A tryptophan, set in a helix with a tyrosine and a phenylalanine nearby, marked one end of the site on protein YffB from Alphaproteobacteria. Beside this aromatic patch lay two acidic residues and a short loop. Variants of an antibody Fv were ranked against this surface, each made from and compared with the best design so far, the incumbent. No binding measurements entered this account, and every structure and effect was a computed prediction.

Target sequence: MVTLYGIKNCDTMKKAWSWLDAHEISYTFHDYRVSGIDKPKLEAWCRELGWEKVLNKGSTTFRELPEADRQGLDEKKAIALMLAQPTMIKRPVLDLGDRRILAFKPDVYAAAFSRAR

Starting antibody: VH: EVQLVQSGAEVKKPGESLKISCKGSGYDSKLRSIGWVRQMPGKGLEWMGIILPFQSLIRYSPSFQGQVTISADKSITTAYLQWSSLKASDTAMYYCARVKVRGGRPLFALWGQGTLVTVSS VL: DIVMTQTPLSSPVTLGQPASISCRSSQSLLGYFGVNFLSWLQQRPGQPPRLLIYEASKRASGVPDRFSGSGAGTDFTLKISRVEAEDVGVYYCMQYLQIPGTFGGGTKVEIK

In silico complex, binder last:
């Protein structure tokens, strides 16, 4: 089962789901703002991908944190921040079941589904 | 426009095997994702299953799981519906439908002409 | 599975008069992006089904504007504003929120 994680009303998200629809990929959409994210899932993503890649330091939410909260980052602190405010999680995240893909790039998405044998 | 062309009508006896086909034709003949639908005589439509080859996914409705096999050829130009042992209750019209994904969900957008399968002794 | 219930089972109408068909789902069809995953199909006598409406209210290509869909959540309606002879047939709603999808039982529209 394919799951697309992110938020609505984001240009990169619109590109991702438009690509998936055009390529006949059925998926479930998980909206961080509606459902948040559970801690075990986020921990697993950070182990697989690295917390530095999962945390969106470019987000307005992150930039508006107090300086103390932005300093001394490690996996534990990054997970705590993202659980409290899921808009700091990178988007989109495409969950293929066996692995996750961060961000939308058409060639990366195409490679992920071209191996259907 | 793309058309779906199904194999011809079949008259079979109980216990026989059968494989019927659904093929894309016209300018854009590449078959992509296909659903199969049964319509028993005088009855409504029943979703049998769906094949989504680009994500290597085949899904059956519960009442059809283990009763039929859905498949497609390697080029994804022809989809198949297959029985290993037909029953008289398999007498029906069988439609294939081309799936388009809208909002991440499979919509049956274009339909084949149907294949009538008659199973009687 | 999501159960789809259609009413009426039969809708005899006079040519040029409206027809209205109801479809109720056992659970909400409101899905992602604010979309209701409900379609309407037409099956003319002796023909395969044809997509009329998707996303509860959007007409498919080539479908006349006398066909309109409305509703949300669990309750949906297909209307034909002025029934023509070519509109005779059976109409089905189908949910495509879940795999497998499910059809309503059908509504026969015929000219009286």
């Amino acid at each position: 089962m394919v799951t697309l994680y992110g938020i609505k009303n984001c240009d990169t998200m619109k590109k991702a789901w438009s690509w998936l629809d055009a390529h006949e990929i059925s998926y479930t959409f998980h909206d961080y703002r509606v459902s948040g994210i559970d801690k075990p899932k986020l921990e697993a993503w950070c182990r697989e991908l690295g917390w530095e890649k999962v945390l969106n330091k470019g987000s307005t939410t992150f930039r508006e944190l107090p300086e103390a909260d932005r300093q001394g980052l490690d996996e534990k602190k990054a997970i705590a921040l993202m659980l409290a405010q899921p808009t700091m999680i990178k988007r989109p995240v495409l969950d293929l079941g066996d692995r996750r893909i961060l961000a939308f790039k058409p060639d990366v998405y195409a490679a992920a589904f071209s191996r259907a044998r | 426009e793309v058309q779906l062309v199904q194999s011809g009508a079949e008259v079979k006896k109980p216990g026989e095997s059968l494989k019927i086909s659904c093929k894309g034709s016209g300018y854009d003949s590449k078959l992509r994702s296909i659903g199969w639908v049964r319509q028993m005589p005088g009855k409504g439509l029943e979703w049998m299953g769906i094949i989504l080859p680009f994500q290597s996914l085949i899904r059956y409705s519960p009442s059809f799981q283990g009763q039929v096999t859905i498949s497609a050829d390697k080029s994804i130009t022809t989809a198949y519906l297959q029985w290993s042992s037909l029953k008289a209750s398999d007498t029906a019209m069988y439609y294939c439908a081309r799936v388009k994904v809208r909002g991440g969900r499979p919509l049956f957008a274009l339909w084949g002409q149907g294949t009538l399968v008659t199973v009687s002794s | 599975d999501i159960v789809m219930t259609q009413t009426p089972l039969s809708s005899p109408v006079t040519l040029g008069q409206p027809a209205s068909i109801s479809c109720r789902s056992s659970q909400s069809l409101l899905g992602y992006f604010g979309v209701n995953f409900l379609s309407w199909l037409q099956q003319r006598p002796g023909q395969p089904p044809r997509l009329l409406i998707y996303e509860a209210s959007k007409r498919a290509s080539g479908v006349p504007d006398r066909f309109s869909g409305s509703g949300a959540g669990t309750d949906f309606t297909l209307k034909i504003s002025r029934v023509e002879a070519e509109d005779v047939g059976v109409y089905y709603c189908m949910q495509y929120l879940q795999i497998p999808g499910t059809f309503g039982g059908g509504t026969k529209v015929e000219i009286k």

Numbering ran sequentially along each chain; antibody positions carry the label heavy or light, and all others belong to the target. In the starting model, heavy CDR3 lay along the stretch from Asp21 to Tyr27, heavy CDR1 and CDR2 met the loop around Glu24, and light CDR1 covered the aromatic patch of Trp17, Tyr27 and Phe29.

The first step was heavy p.Gly104Asn + p.Pro106Ser, in CDR3. The glycine backbone had hydrogen-bonded to Asp21, Ser26 and Tyr27, while the proline only grazed Ser26. The variant was predicted to bind the target far worse. No reliable pose emerged. Glycine permits unusual backbone angles and proline restricts them, so either substitution could have distorted the loop.

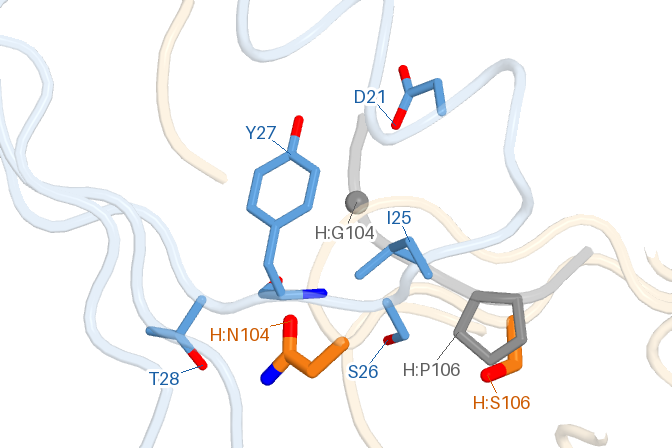
Heavy p.Gly104Asn + p.Pro106Ser laid onto the incumbent's pose, with old side chains in gray, new ones in orange and target residues, including Asp21, Ser26 and Tyr27, in blue. Here and below, any dashes link polar atoms that lie close in one sampled model; a bond that most other predictions lack is treated as absent in the text.

Light p.Phe33Val altered the CDR1 ring that rested against Trp17, Tyr27 and Phe29. This substitution was expected to lower affinity sharply. The antibody could no longer be placed with confidence, perhaps because valine was too short to span three aromatic side chains.

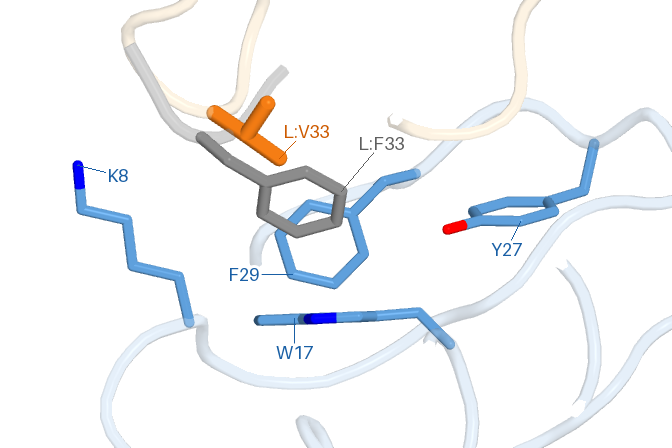
Light p.Phe33Val beside target Lys8, Trp17, Tyr27 and Phe29.

Heavy p.Gly103Glu changed a CDR3 residue whose backbone bonded to Asp21. It was expected to weaken the complex greatly. The model gave no trustworthy contacts, but a new carboxylate close to that of Asp21 would plausibly have been repelled.

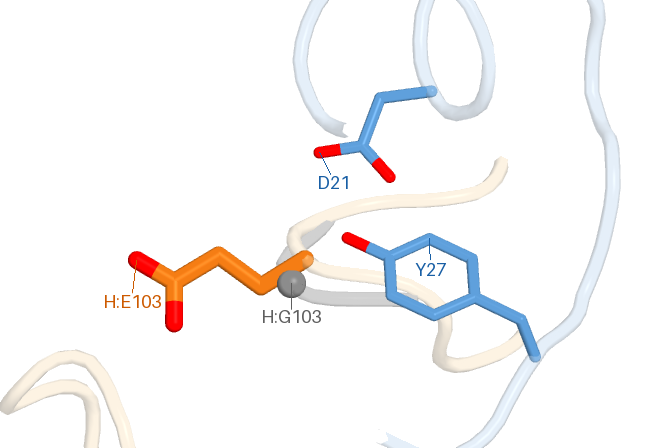
Heavy p.Gly103Glu beside target Asp21 and Tyr27.

Light p.Phe33Gly removed the side chain lying on the aromatic patch altogether. The variant was predicted to bind much more weakly, and its pose was unresolved. Glycine presumably left the patch uncovered and may also have loosened the antibody loop.

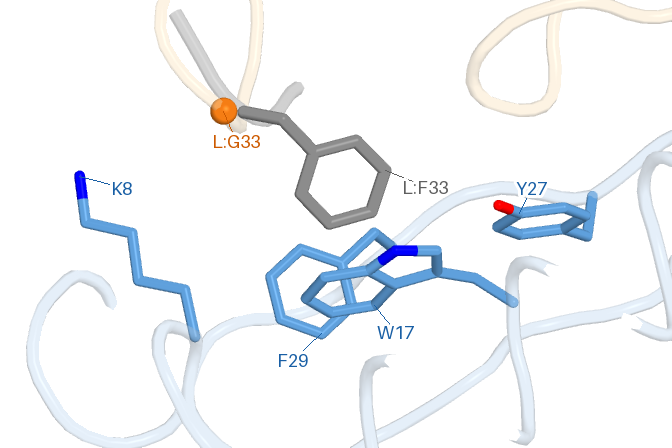
Light p.Phe33Gly beside target Lys8, Trp17, Tyr27 and Phe29.

Light p.Phe33Ile exchanged the same ring, with its three aromatic partners, for a branched aliphatic group. The expected result was a large fall in affinity, again without a dependable pose. Hydrophobicity alone seemed insufficient: isoleucine, like valine, branches next to the backbone and offers no flat face.

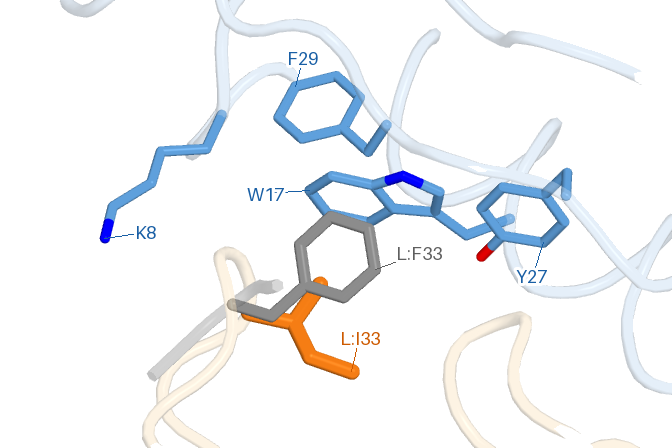
Light p.Phe33Ile beside target Lys8, Trp17, Tyr27 and Phe29.

Light p.Ile99Gly, in CDR3, deleted a side chain that had merely brushed Ser26. It was expected to leave the strength of the complex about unchanged, and the starting design remained the incumbent. The glycine made no persistent contact, while heavy Leu52 settled against Ser26. The isoleucine had apparently contributed little.

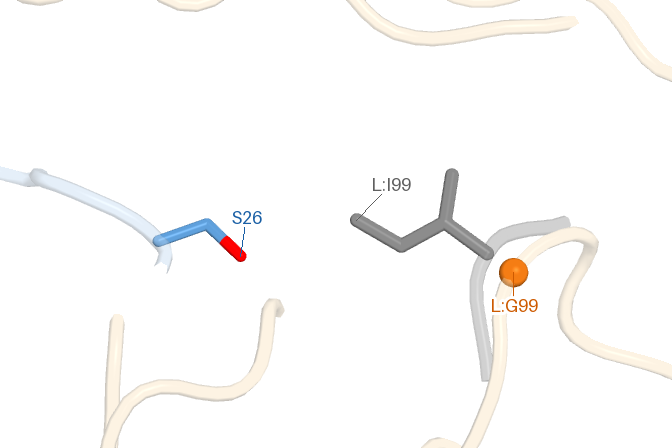
Light p.Ile99Gly beside target Ser26.

The seventh step trimmed two rings, heavy p.Phe54Ala + light p.Tyr32Gly. The phenylalanine, in CDR2, had leaned on Glu24, and the tyrosine, in CDR1, on Thr28 and Phe29. The variant was predicted to bind better and became the incumbent. The alanine only skimmed His23, Ile25 and Phe113, and the glycine Phe29, but the backbone of light Phe33 gained a hydrogen bond to Lys8. Shedding bulk may have let the loops seat more comfortably, although neither substitution could be credited alone.

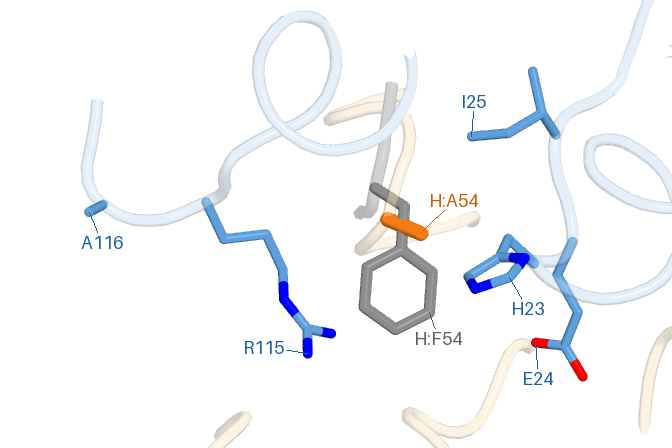
Heavy p.Phe54Ala beside target His23, Glu24, Ile25, Arg115 and Ala116.

Heavy p.Ser33Arg replaced a CDR1 serine that held Glu24 through both its backbone and its hydroxyl. The substitution was expected to lower affinity severely, and no convincing pose was found. Although arginine complements glutamate in charge, it was probably too long for a position already within hydrogen-bonding distance.

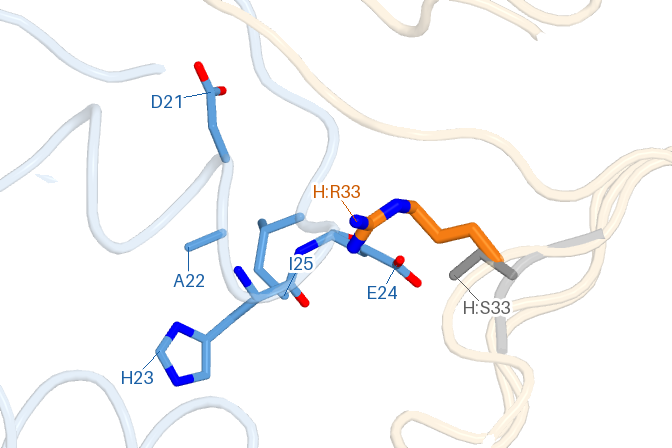
Heavy p.Ser33Arg laid onto the incumbent's pose, beside target Asp21 through Ile25.

Heavy p.Val101Ile + p.Arg105Gly returned to CDR3. The valine had sat against Asp21, Glu24 and Ile25, and the arginine had bonded to the Tyr27 backbone. The pair was expected to weaken the complex greatly, and its geometry was left uncertain. Loss of the arginine's bond, or the slack of a third consecutive glycine, offered an explanation, but this step alone could not separate the two substitutions.

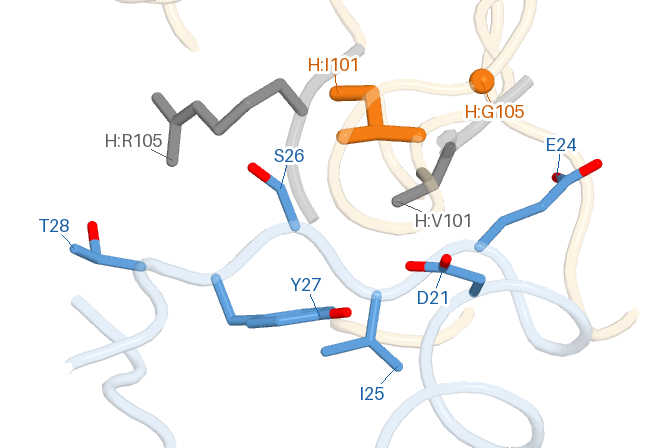
Heavy p.Val101Ile + p.Arg105Gly laid onto the incumbent's pose, beside target Asp21 and Glu24 through Thr28.

Light p.Phe33Asn put an amide in place of the ring, at a residue that by now touched Lys8 as well as the aromatic patch. The variant was predicted to bind worse. Asparagine kept only the contact with Phe29, and the bond to Lys8 disappeared. A small polar group was presumably a poor cover for so broad a nonpolar surface.

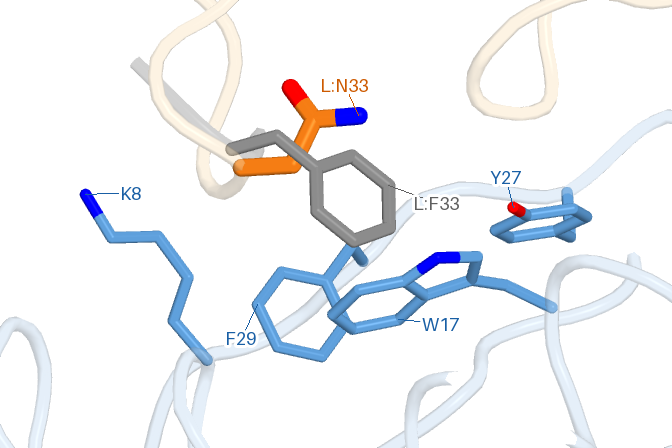
Light p.Phe33Asn beside target Lys8, Trp17, Tyr27 and Phe29.

Heavy p.Val101Ile then came alone, adding one carbon to the side chain that met Asp21, Glu24 and Ile25. It was expected to raise affinity and was carried forward. Isoleucine preserved all three contacts and reached Ser26, probably filling a small gap. By implication, the damage in the ninth step had depended on heavy p.Arg105Gly.

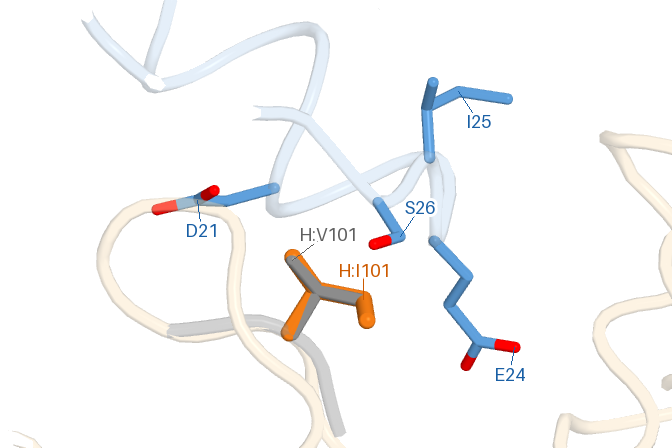
Heavy p.Val101Ile beside target Asp21, Glu24, Ile25 and Ser26.

The twelfth step was heavy p.Ala54Val + light p.Phe33Leu. The alanine had made only glancing contacts around Ile25 and Phe113, whereas the phenylalanine covered the aromatic patch and bonded to Lys8. The pair was expected to leave the complex about as stable, and the incumbent stayed. Valine pressed against Ile25; leucine retained Trp17 and Phe29 but lost Tyr27 and the Lys8 bond. Leucine, branching farther from the backbone, may have mimicked the ring better than isoleucine, or a gain at one position may have offset a loss at the other.

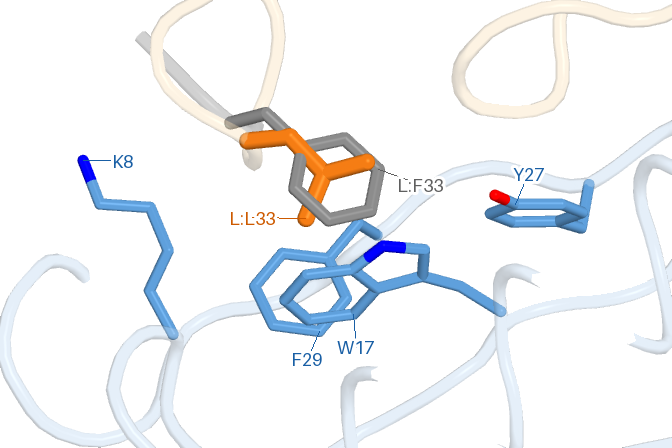
Light p.Phe33Leu beside target Lys8, Trp17, Tyr27 and Phe29.

Heavy p.Gln55Ser shortened a CDR2 side chain that lay across Ile25 and Ser26 and bonded to the Ser26 backbone. The variant was predicted to bind far worse. Serine kept that bond but lost the packing, and heavy Arg105 let go of the Tyr27 backbone. Glutamine's length therefore seemed to matter in addition to its polar tip.

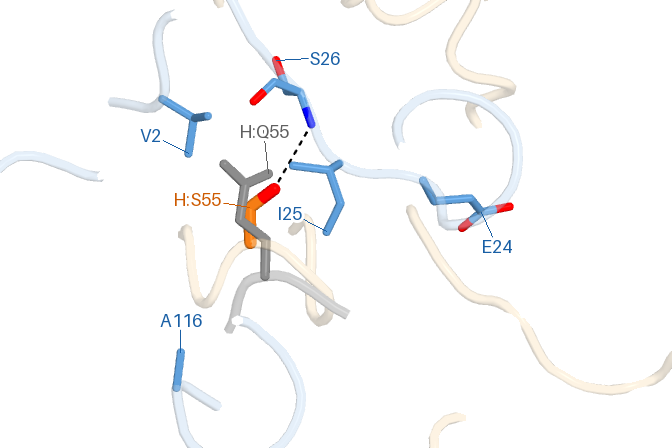
Heavy p.Gln55Ser beside target Val2, Glu24, Ile25, Ser26 and Ala116.

Heavy p.Leu52Asn, also in CDR2, exchanged a leucine resting on Ser26 for a polar residue of similar size. It was expected to lower affinity steeply. Asparagine scarcely reached Glu24 and Ser26, and the pose shifted, with heavy Arg32 coming against Glu24 and light Phe33 losing its bond to Lys8. The leucine may have acted as a nonpolar support that set the antibody's orientation.

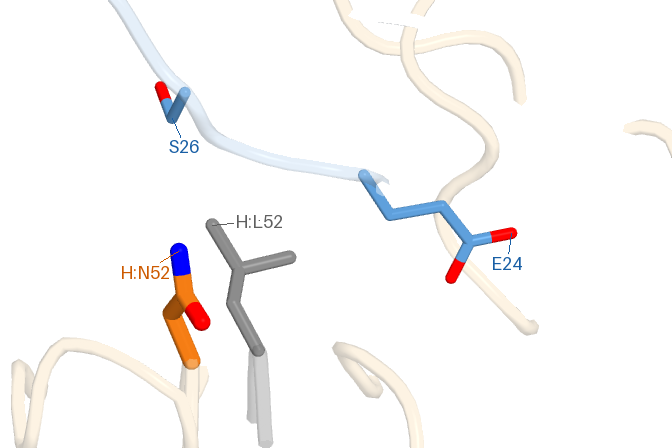
Heavy p.Leu52Asn beside target Glu24 and Ser26.

Light p.Gly32Phe placed a ring where glycine had lightly touched Phe29 and Asp31. It was expected to weaken the complex. The ring lay against Thr28 and Phe29, as the original tyrosine had, but light Phe33 lost its backbone bond to Lys8. That bond was absent with either ring, which suggested that bulk here held the loop away from the lysine.

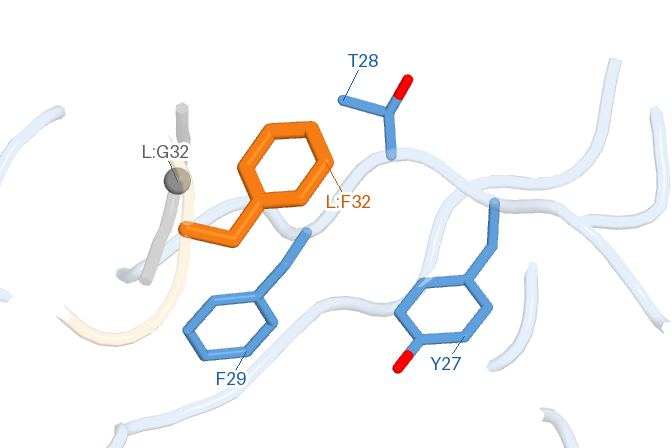
Light p.Gly32Phe beside target Tyr27, Thr28 and Phe29.

Heavy p.Gly103Tyr added a large neutral side chain to a CDR3 residue bonded through its backbone to Asp21. The variant was predicted to bind better and became the incumbent. The backbone bond survived, and elsewhere heavy Ser56 gained a hydrogen bond to Arg115. The ring itself acquired no clear partner, so local contacts did not explain the gain. Its acceptance did suggest that glutamate's difficulty here had been charge rather than size.

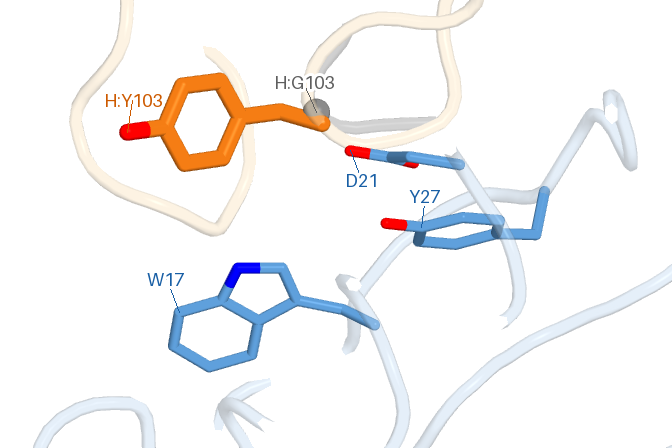
Heavy p.Gly103Tyr beside target Trp17, Asp21 and Tyr27.

Heavy p.Gly104Ala added a methyl group to the neighboring glycine, whose backbone bonded to Asp21 and Tyr27. It was expected to lower affinity greatly. Alanine kept the Asp21 bond but merely rested against Tyr27. Hydrogen bonds also vanished between heavy Gln55 and Ser26, heavy Ser56 and Arg115, and light Phe33 and Lys8. Close backbone pairing with Tyr27 probably required glycine, a reading consistent with the asparagine variant of the first step.

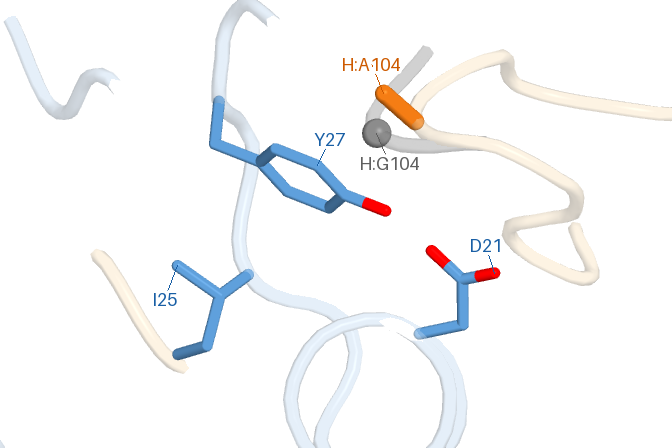
Heavy p.Gly104Ala beside target Asp21, Ile25 and Tyr27.

The best design overall carried heavy p.Phe54Ala + p.Val101Ile + p.Gly103Tyr together with light p.Tyr32Gly. It was predicted to bind far better than the starting antibody, and its interface was modelled with confidence.

Its sequence: VH: EVQLVQSGAEVKKPGESLKISCKGSGYDSKLRSIGWVRQMPGKGLEWMGIILPAQSLIRYSPSFQGQVTISADKSITTAYLQWSSLKASDTAMYYCARVKIRYGRPLFALWGQGTLVTVSS VL: DIVMTQTPLSSPVTLGQPASISCRSSQSLLGGFGVNFLSWLQQRPGQPPRLLIYEASKRASGVPDRFSGSGAGTDFTLKISRVEAEDVGVYYCMQYLQIPGTFGGGTKVEIK

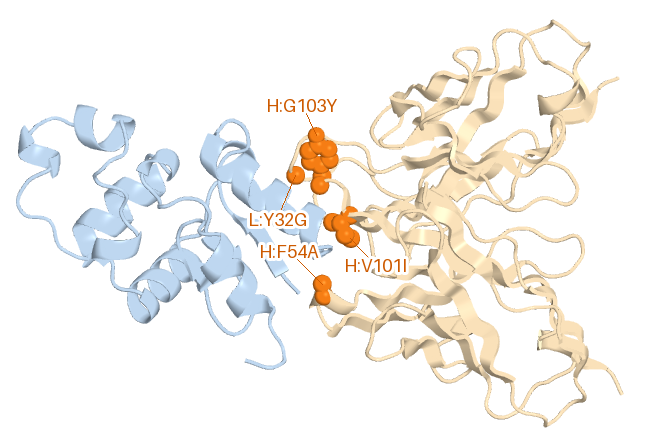
The whole final complex, with the target in pale blue, the antibody in pale orange and side chains that differ from the start as orange spheres.

The predictions favored a binder that followed the target closely from Asp21 to Tyr27. In heavy CDR3, this meant glycine at 104 and arginine at 105 to engage the Tyr27 backbone, isoleucine at 101 for packing, and tyrosine at 103. Heavy Leu52 supplied a nonpolar contact with Ser26, and heavy Gln55 a long polar side chain across Ile25 and Ser26. Glu24 was served by the small hydroxyl of heavy Ser33, joined in the final model by packing from heavy Arg32 and a salt bridge from heavy Arg98, neither of which was varied. The aromatic patch favored phenylalanine at light 33, with leucine tolerated in one paired substitution, while small residues sufficed at heavy 54 and suited light 32. The predictions argued against a side chain at heavy 104, an acid at heavy 103, bulk at heavy 33, a polar replacement at heavy 52, shortening at heavy 55 or 105, a ring at light 32, and small, polar or beta-branched residues at light 33.